Side-chain replacements in a nanobody against a DNA methyltransferase domain

The target is the DNA binding domain of a bacterial 6-O-methylguanine DNA methyltransferase.

Target sequence: MKNKKDNIFEEIYKIVKKIPCGKVATYGQIAIMIGNPRLSRVVGYAMSSCPYKDVPCHRVVNRFGELAKTFGENGSEEQKIRLENEEVYVEESGCVDLKEYIWNGK

Starting nanobody, numbered sequentially rather than by an antibody scheme: EVQLVESGGGLVQPGRSLTLSCAASGFTISNVPMGWYRQAPGKQRELVAAISGGITYYADSVKGRFTISRDNAKNSIYLQMNSLRPEDTALYYCAAFIFTRDEDSEYWGQGTQVTVSS

In silico complex, binder last:
């Protein structure tokens, strides 16, 4: 039974579900949307711990656009494949161009 | 050598406006979570507004009156404060939250005083 207050990971997952296909968000953007800019690392933990297949955790990257080294079974390569299937280009450096792909929250 | 330098505080009458500025150096602000906090005497520091990558947040007490903005060319964030009330009297701080693989760092300015009094 959930208590009266929302679990912070569940709030994070609700926000992540809103990220459109073909876009990415940063850990910091998610932290801002839950109302606490200190929580970027907590967002990262929520992404690595996500138990839900329908939450697009692969769409979350760091402030440089870098993919997570420990994403899924195959690390950043698995995240790259998922992003490229959504037509988000991953550069040879392992980064997404945030100027092109960053979500504006709408 | 990250530095945050606030400016724009002062003494104003209720109902007036002020704009606070925070100039950042030592990092590029574009996708760094940044915000304005305030602390009134005897109270805990509280988040007023925050911004990252074009996404903004406002405390309920300031929604509709305050606007946070970012100017990447000047590497600065701003807080436009309209319809000021005595309850907005506080020391206002700019903060940036920089997280790397090896370390999490919070950077704070020295603060700029806003006093709203007749």
């Amino acid at each position: 039974m959930k208590n009266k207050k929302d679990n912070i990971f569940e709030e994070i997952y609700k926000i992540v579900k809103k990220i459109p296909c073909g876009k990415v968000a940063t850990y910091g953007q998610i932290a801002i949307m839950i109302g606490n800019p200190r929580l970027s690392r907590v967002v990262g933990y929520a992404m690595s711990s996500c138990p839900y297949k329908d939450v697009p955790c692969h769409r979350v990257v760091n402030r440089f656009g870098e993919l997570a080294k420990t994403f899924g079974e195959n690390g950043s390569e698995e995240q790259k494949i998922r992003l490229e299937n959504e037509e988000v280009y991953v550069e040879e450096s392992g980064c997404v161009d945030l100027k092109e792909y960053i979500w504006n929250g709408k | 050598e990250v530095q945050l330098v606030e400016s724009g505080g002062g003494l104003v009458q209720p109902g007036r406006s002020l704009t606070l500025s925070c100039a950042a150096s030592g990092f590029t602000i574009s996708n760094v979570p940044m915000g304005w906090y305030r602390q009134a005497p005897g109270k805990q520091r509280e988040l007023v507004a925050a911004i990252s990558g074009g996404i903004t947040y406002y405390a309920d007490s300031v929604k509709g009156r305050f606007t946070i903005s970012r100017d990447n060319a000047k590497n600065s964030i701003y807080l436009q404060m309209n319809s000021l009330r005595p309850e907005d009297t506080a020391l206002y701080y700019c903060a940036a939250f920089i997280f790397t693989r090896d370390e999490d760092s919070e950077y704070w300015g020295q603060g700029t005083q806003v006093t709203v009094s007749s």

Every statement about binding comes from a computed assessment of a modelled complex, so neither the structures nor the outcomes are measurements.

The first mutant of the nanobody carries S52V and Y57D, and its predicted affinity is far lower than that of the starting design. In CDR2, valine lies against target Q29 and I32 as serine did, but aspartate gives up most of the tyrosine's contact with target G35. The backbone of binder G53 also loses its hydrogen bond to target Q29. Either replacement could be responsible. The starting design remains the template, the best design so far, from which each mutant is made and against which it is judged.

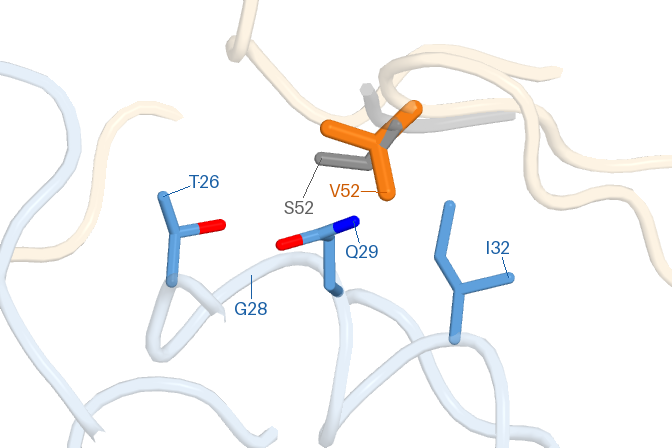
S52V is shown with the old side chain in gray, the new one in orange, and target T26, G28, Q29 and I32 in blue. Only one of the repeated predictions is pictured each time, with dashes for its possible hydrogen bonds; only those that persist from model to model count as bonds in the text.

I51S and G53D together leave predicted affinity about the same. Binder position 51 only grazes target I32 with either side chain. The new aspartate keeps the backbone hydrogen bond to target Q29, adds a bond to target T26 and reaches target I102. These contacts bring no net benefit, and neither replacement is kept.

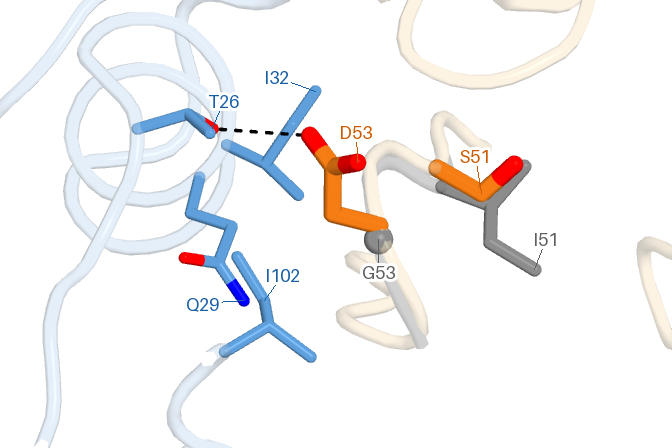
G53D and I51S are shown with target T26, Q29, I32 and I102.

Combining N31D, V32E, S52Q and T100E gives a large predicted loss. In the template, the two CDR1 residues rest against target R63, S52 meets target Q29 and I32, and the backbone of T100 in CDR3 bonds to target R41. Acids might seem suited to these arginines, but the mutant cannot be placed reliably on the target, so the cause is unresolved.

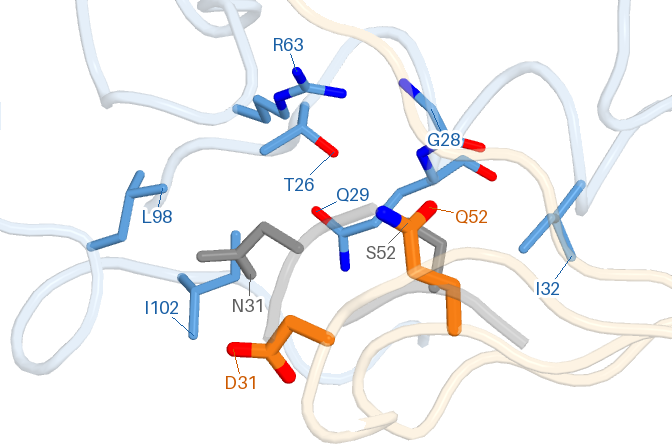
S52Q and N31D appear with target residues including Q29, I32 and R63.

D104Y, in CDR3, is predicted to be tolerated, with no clear change. The aspartate's salt bridge to target R41 disappears, as does the bond from binder T100, and the tyrosine only brushes target R38. In possible compensation, the backbone of binder F99 bonds to target R63 and binder R101 pairs with target E66. The template is unchanged.

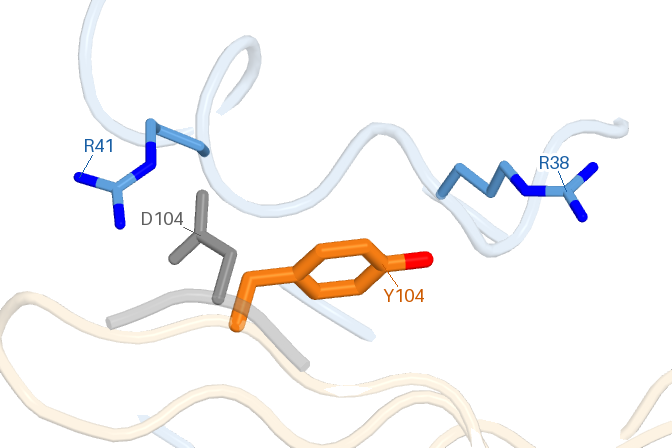
D104Y is drawn beside target R38 and R41.

With I55L and F97N, predicted affinity is much lower. In CDR2, leucine retains target Q29, M33 and G105 but loses I32 and N104. In CDR3, asparagine still touches target P37 and R38, although a small polar amide is probably a poor substitute for a phenyl ring against proline and arginine. The two effects cannot be separated here.

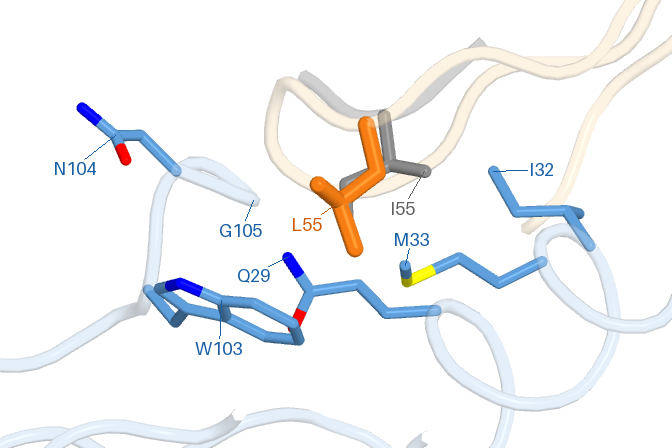
I55L is shown among target Q29, I32, M33, W103, N104 and G105.

The mutant bearing G53E, F97L, T100R and R101S is predicted to be severely damaging to binding. It removes the charge of binder R101 from the vicinity of target K69, but introduces an arginine where T100 bonded to target R41. It also alters the residue bonded to target Q29 and removes the ring on target P37 and R38. No dependable complex emerges to distinguish these effects.

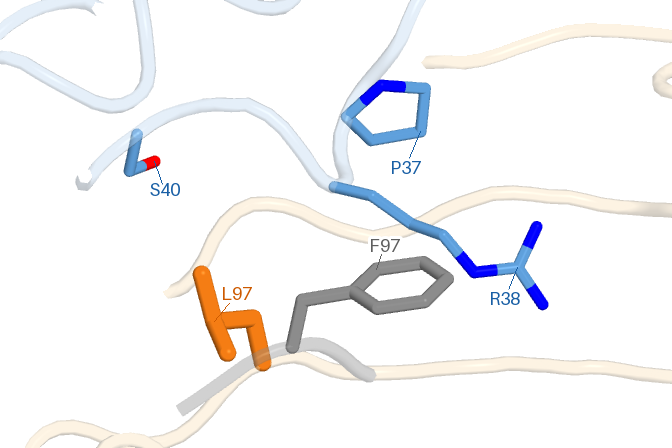
F97L is shown near target P37, R38 and S40, with the mutant laid onto the template's pose.

A50L with G53T produces a predicted loss. Alanine scarcely reaches target I32 and P37, whereas leucine presses on both and on target G35. Threonine keeps the backbone bond to target Q29 and touches target I102. However, binder framework residue L47 loses target P37, and binder I55 loses target N104, suggesting that the added bulk displaces neighbouring contacts.

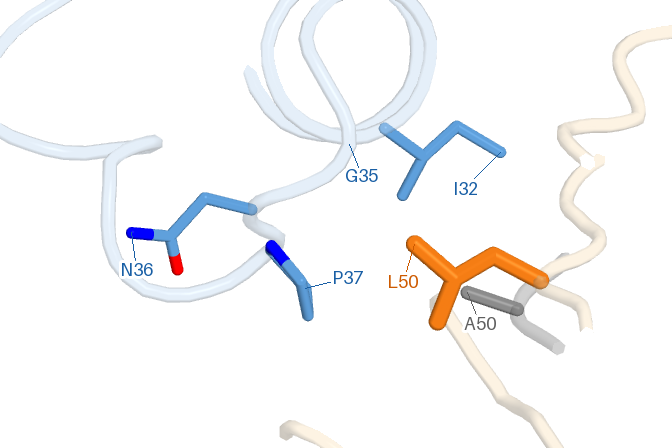
A50L is drawn with target I32, G35, N36 and P37.

F97V alone makes predicted affinity far lower. The phenylalanine lies against target P37 and R38, and with valine the nanobody has no well-defined placement. Since valine is also hydrophobic, the reach and flat face of the ring probably matter, which agrees with the losses in the mutants carrying asparagine or leucine here.

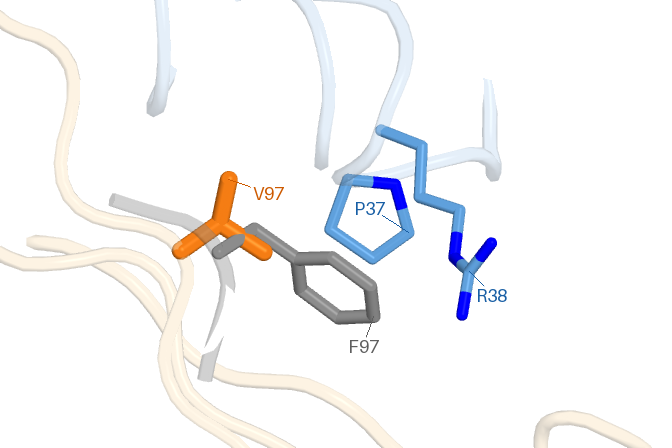
F97V is shown beside target P37 and R38.

A large predicted loss follows from I51F, F97S, I98L and F99N. The two isoleucines make only marginal contact in the template, while F97 covers target P37 and R38, and F99 meets target R38 and S40. Exchanging both rings for small polar groups is a plausible cause, though the mutant's contacts cannot be modelled with confidence.

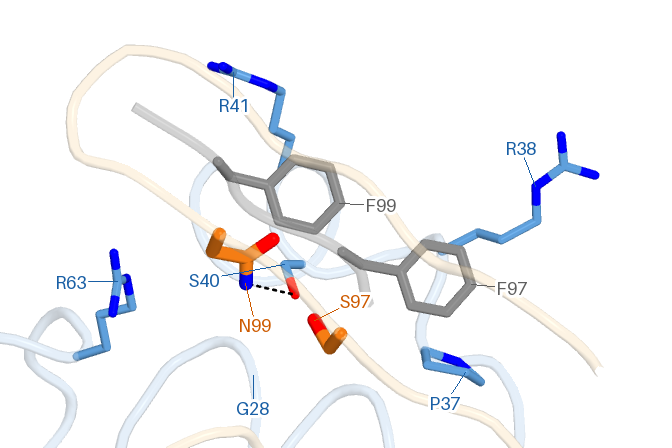
F99N and F97S appear with target residues including P37, R38 and S40.

T100E and D104W are predicted to be tolerated, with little net effect. Glutamate exchanges the backbone bond to target R41 for a salt bridge with target R63 and contact with target F64. Tryptophan forfeits the salt bridge to target R41 but lies along that arginine and target R38. This part of CDR3 seems to accept alternative contacts, and the template stays as it is.

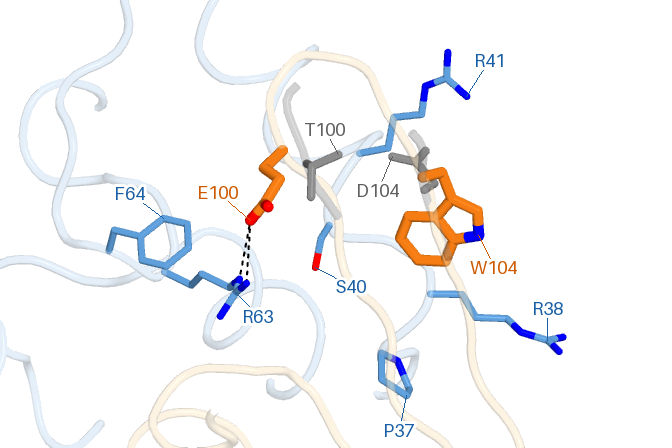
D104W and T100E are shown with target residues including R38, R41, R63 and F64.

G53F gives a predicted gain. Glycine offered only a backbone hydrogen bond to target Q29. That bond goes, but the ring settles against target T26, Q29, L98 and I102, and binder N31 now forms hydrogen bonds with target R63. The benefit probably comes from covering a partly hydrophobic patch more fully than aspartate or threonine did. This mutant becomes the template.

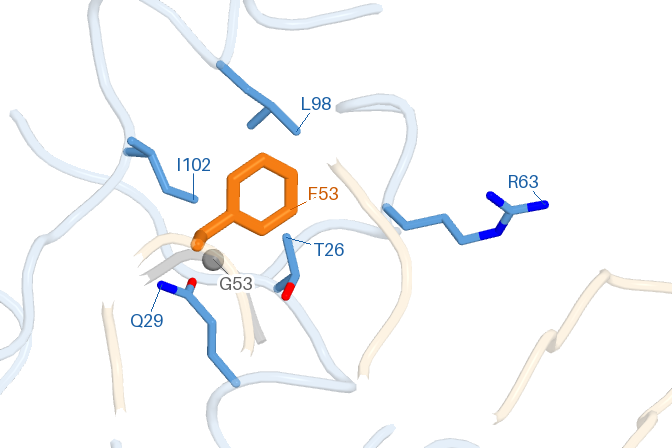
G53F is drawn among target T26, Q29, R63, L98 and I102.

On this template, A50W is predicted to be strongly damaging. The alanine already touches target I32, and the tryptophan mutant yields no credible bound arrangement. Together with the earlier leucine mutant, this suggests that binder position 50 has little room to spare.

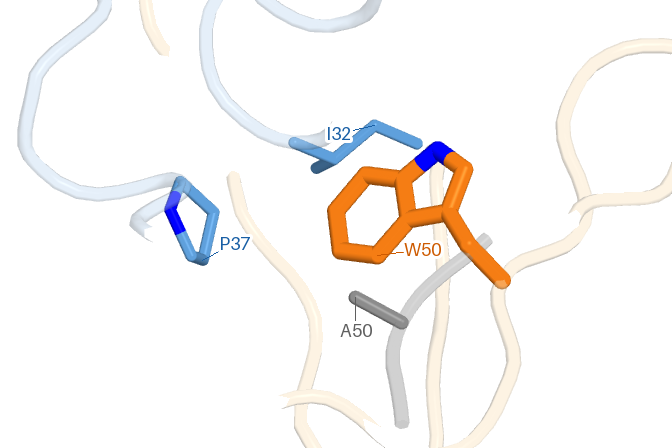
A50W is shown beside target I32 and P37.

Predicted affinity is much lower for the combination of N31D, F53I, D104Y and E106D. These replacements alter the amide bonded to target R63, the newly acquired ring, and the acids paired with target R41 and R38. D104Y was tolerated alone earlier, which points toward the others, but the complex is too uncertain to say more.

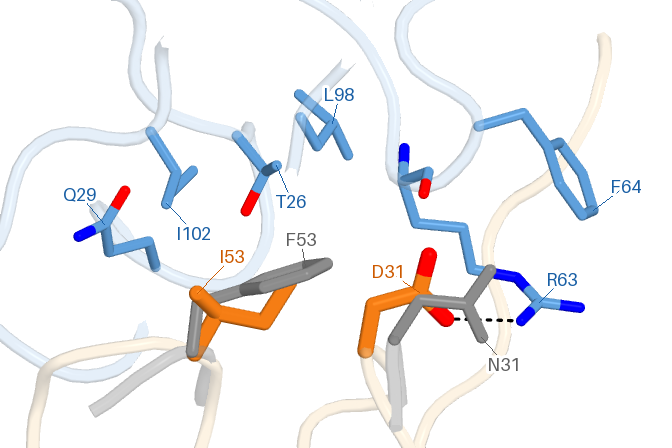
F53I and N31D appear with target residues including Q29, R63, L98 and I102.

F53V, I55V, Y57K and E103D together bring a large predicted loss. In the template, binder E103 hardly meets target R41, while the three CDR2 residues cover a surface that includes target Q29, M33, G35 and I102. Removing the ring at binder position 53 may contribute, but there is no trustworthy model of the new contacts.

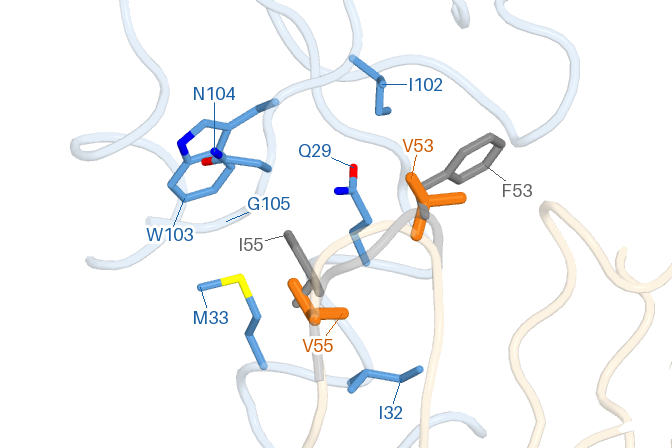
I55V and F53V are drawn with target residues including Q29, I32, M33 and I102.

The pair I55V and D104Y is predicted to be advantageous. Valine gives up target W103 and G105 and sits against Q29, I32 and M33 of the target helix. Tyrosine loses the salt bridge to target R41 and only skims target R38 and R41. Because D104Y alone was neutral in the starting design, a better fit of valine is a reasonable inference, though it is not tested separately. Both replacements pass into the template.

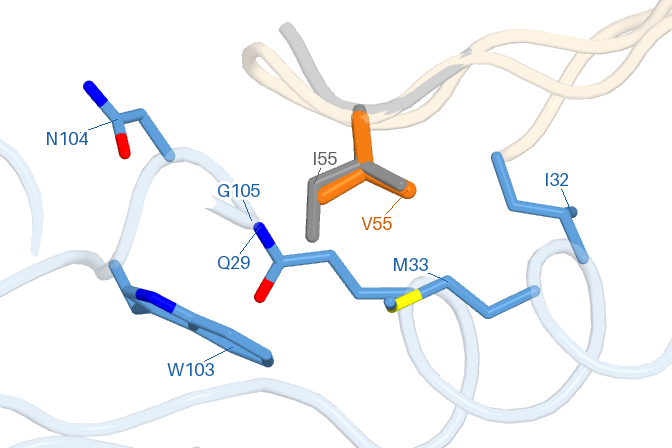
I55V is shown with target Q29, I32, M33, W103, N104 and G105.

With S52D, Y57S, F99W and E106D, predicted affinity is higher. In CDR2, aspartate bonds to the backbone of target Q29, a residue that S52 merely touched, and the new serine trades the tyrosine's contact with target G35 for a bond to the backbone of target I32. In CDR3, tryptophan keeps the backbone bond to target R63 while spreading over target Y27, S40 and R41, and the shorter acid preserves the salt bridge with target R38. Binder T100 also gains contact with target R63 and F64. No single replacement can be credited, and all four are carried forward.

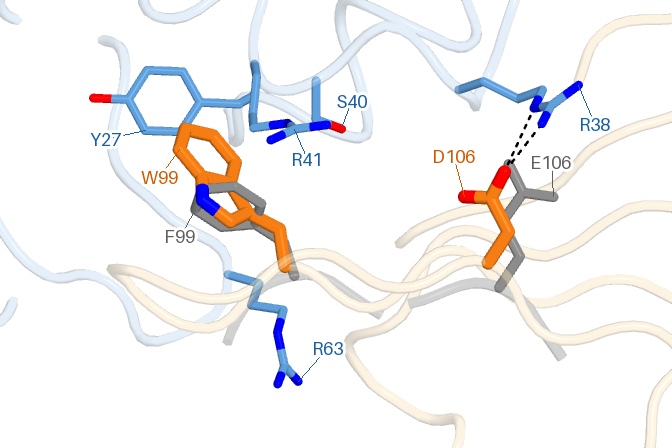
F99W and E106D are drawn with target Y27, R38, S40, R41 and R63.

The set F53S, T56W, S57I and D106Q is predicted to be highly damaging. It removes the ring on target L98 and I102, the hydroxyl beside the backbone of target I32 and the charge paired with target R38, while adding bulk where threonine was barely in contact. Any of these could matter, and the mutant finds no convincing position on the target.

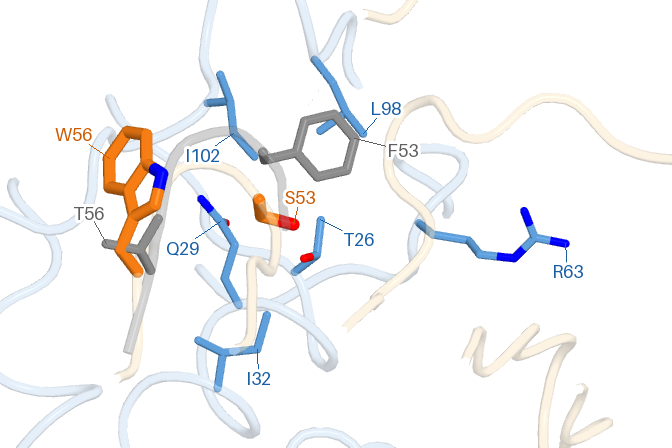
F53S and T56W are shown near target Q29, I32, L98 and I102, with the mutant laid onto the template's pose.

F53H with W99A lowers predicted affinity. Histidine keeps target Q29 and I102, regaining a backbone bond to the former, but loses target T26 and L98. Alanine retains the backbone bond to target R63 and none of the tryptophan's contact with target Y27, S40 and R41. Backbone bonds apparently cannot make up for the reduced coverage, although each site's share is unknown.

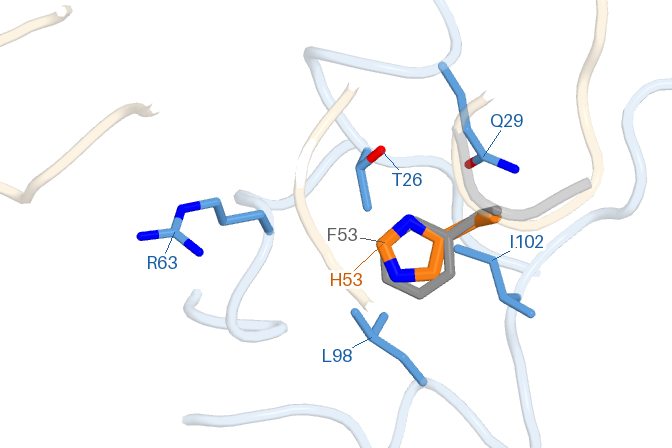
F53H is drawn among target T26, Q29, R63, L98 and I102.

V55L results in a predicted loss. Leucine touches target Q29, I32 and M33 just as valine does, but its neighbours shift. Binder S57 loses its bond to the backbone of target I32, binder F53 leaves target Q29, and binder D52 moves from target I32 toward T26. The longer, differently branched side chain seems to disturb the seating of CDR2, and the template is retained.

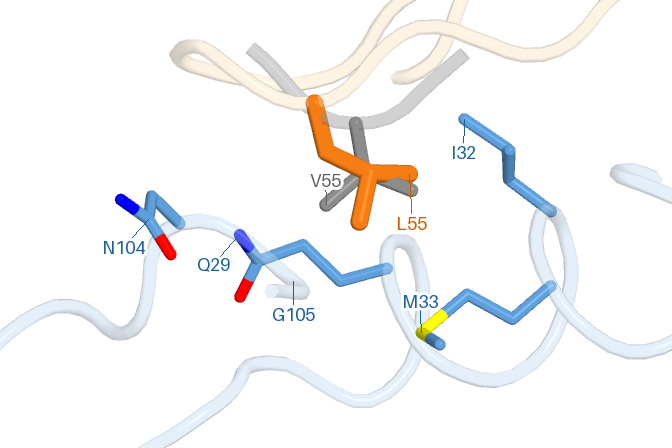
V55L is shown with target Q29, I32, M33, N104 and G105.

The best design overall carries S52D, G53F, I55V, Y57S, F99W, D104Y and E106D. Its interface is modelled with confidence, and its predicted affinity is far higher than that of the starting nanobody.

Final sequence: EVQLVESGGGLVQPGRSLTLSCAASGFTISNVPMGWYRQAPGKQRELVAAIDFGVTSYADSVKGRFTISRDNAKNSIYLQMNSLRPEDTALYYCAAFIWTRDEYSDYWGQGTQVTVSS

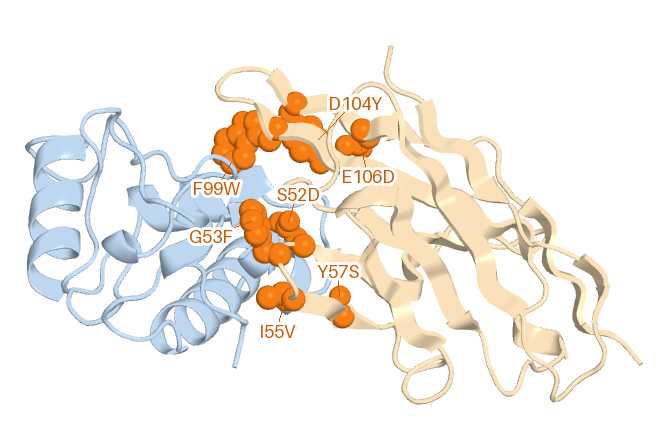
The whole final complex is shown with the target in pale blue, the binder in pale orange and the side chains that differ from the start as orange spheres.

Against this target, the predictions favor aromatic side chains at three binder positions: phenylalanine at 53 over target T26, Q29, L98 and I102, phenylalanine at 97 on target P37 and R38, and tryptophan at 99 across target Y27, S40 and R41. Single replacements support the first two, whereas the third rests on combined changes. Along the target helix bearing Q29 and I32, they favor compact binder residues, with alanine at 50, valine at 55, and aspartate at 52 and serine at 57 bonding to the target backbone.

The favored design also keeps binder N31 bonded to target R63 and an acid at 106 paired with target R38, while the salt bridge from binder position 104 appears dispensable. The predictions argue against bulk at binder position 50, leucine at 55 and shrinking the aromatic side chains, and they give no sign that simply adding acids near the target's arginines helps.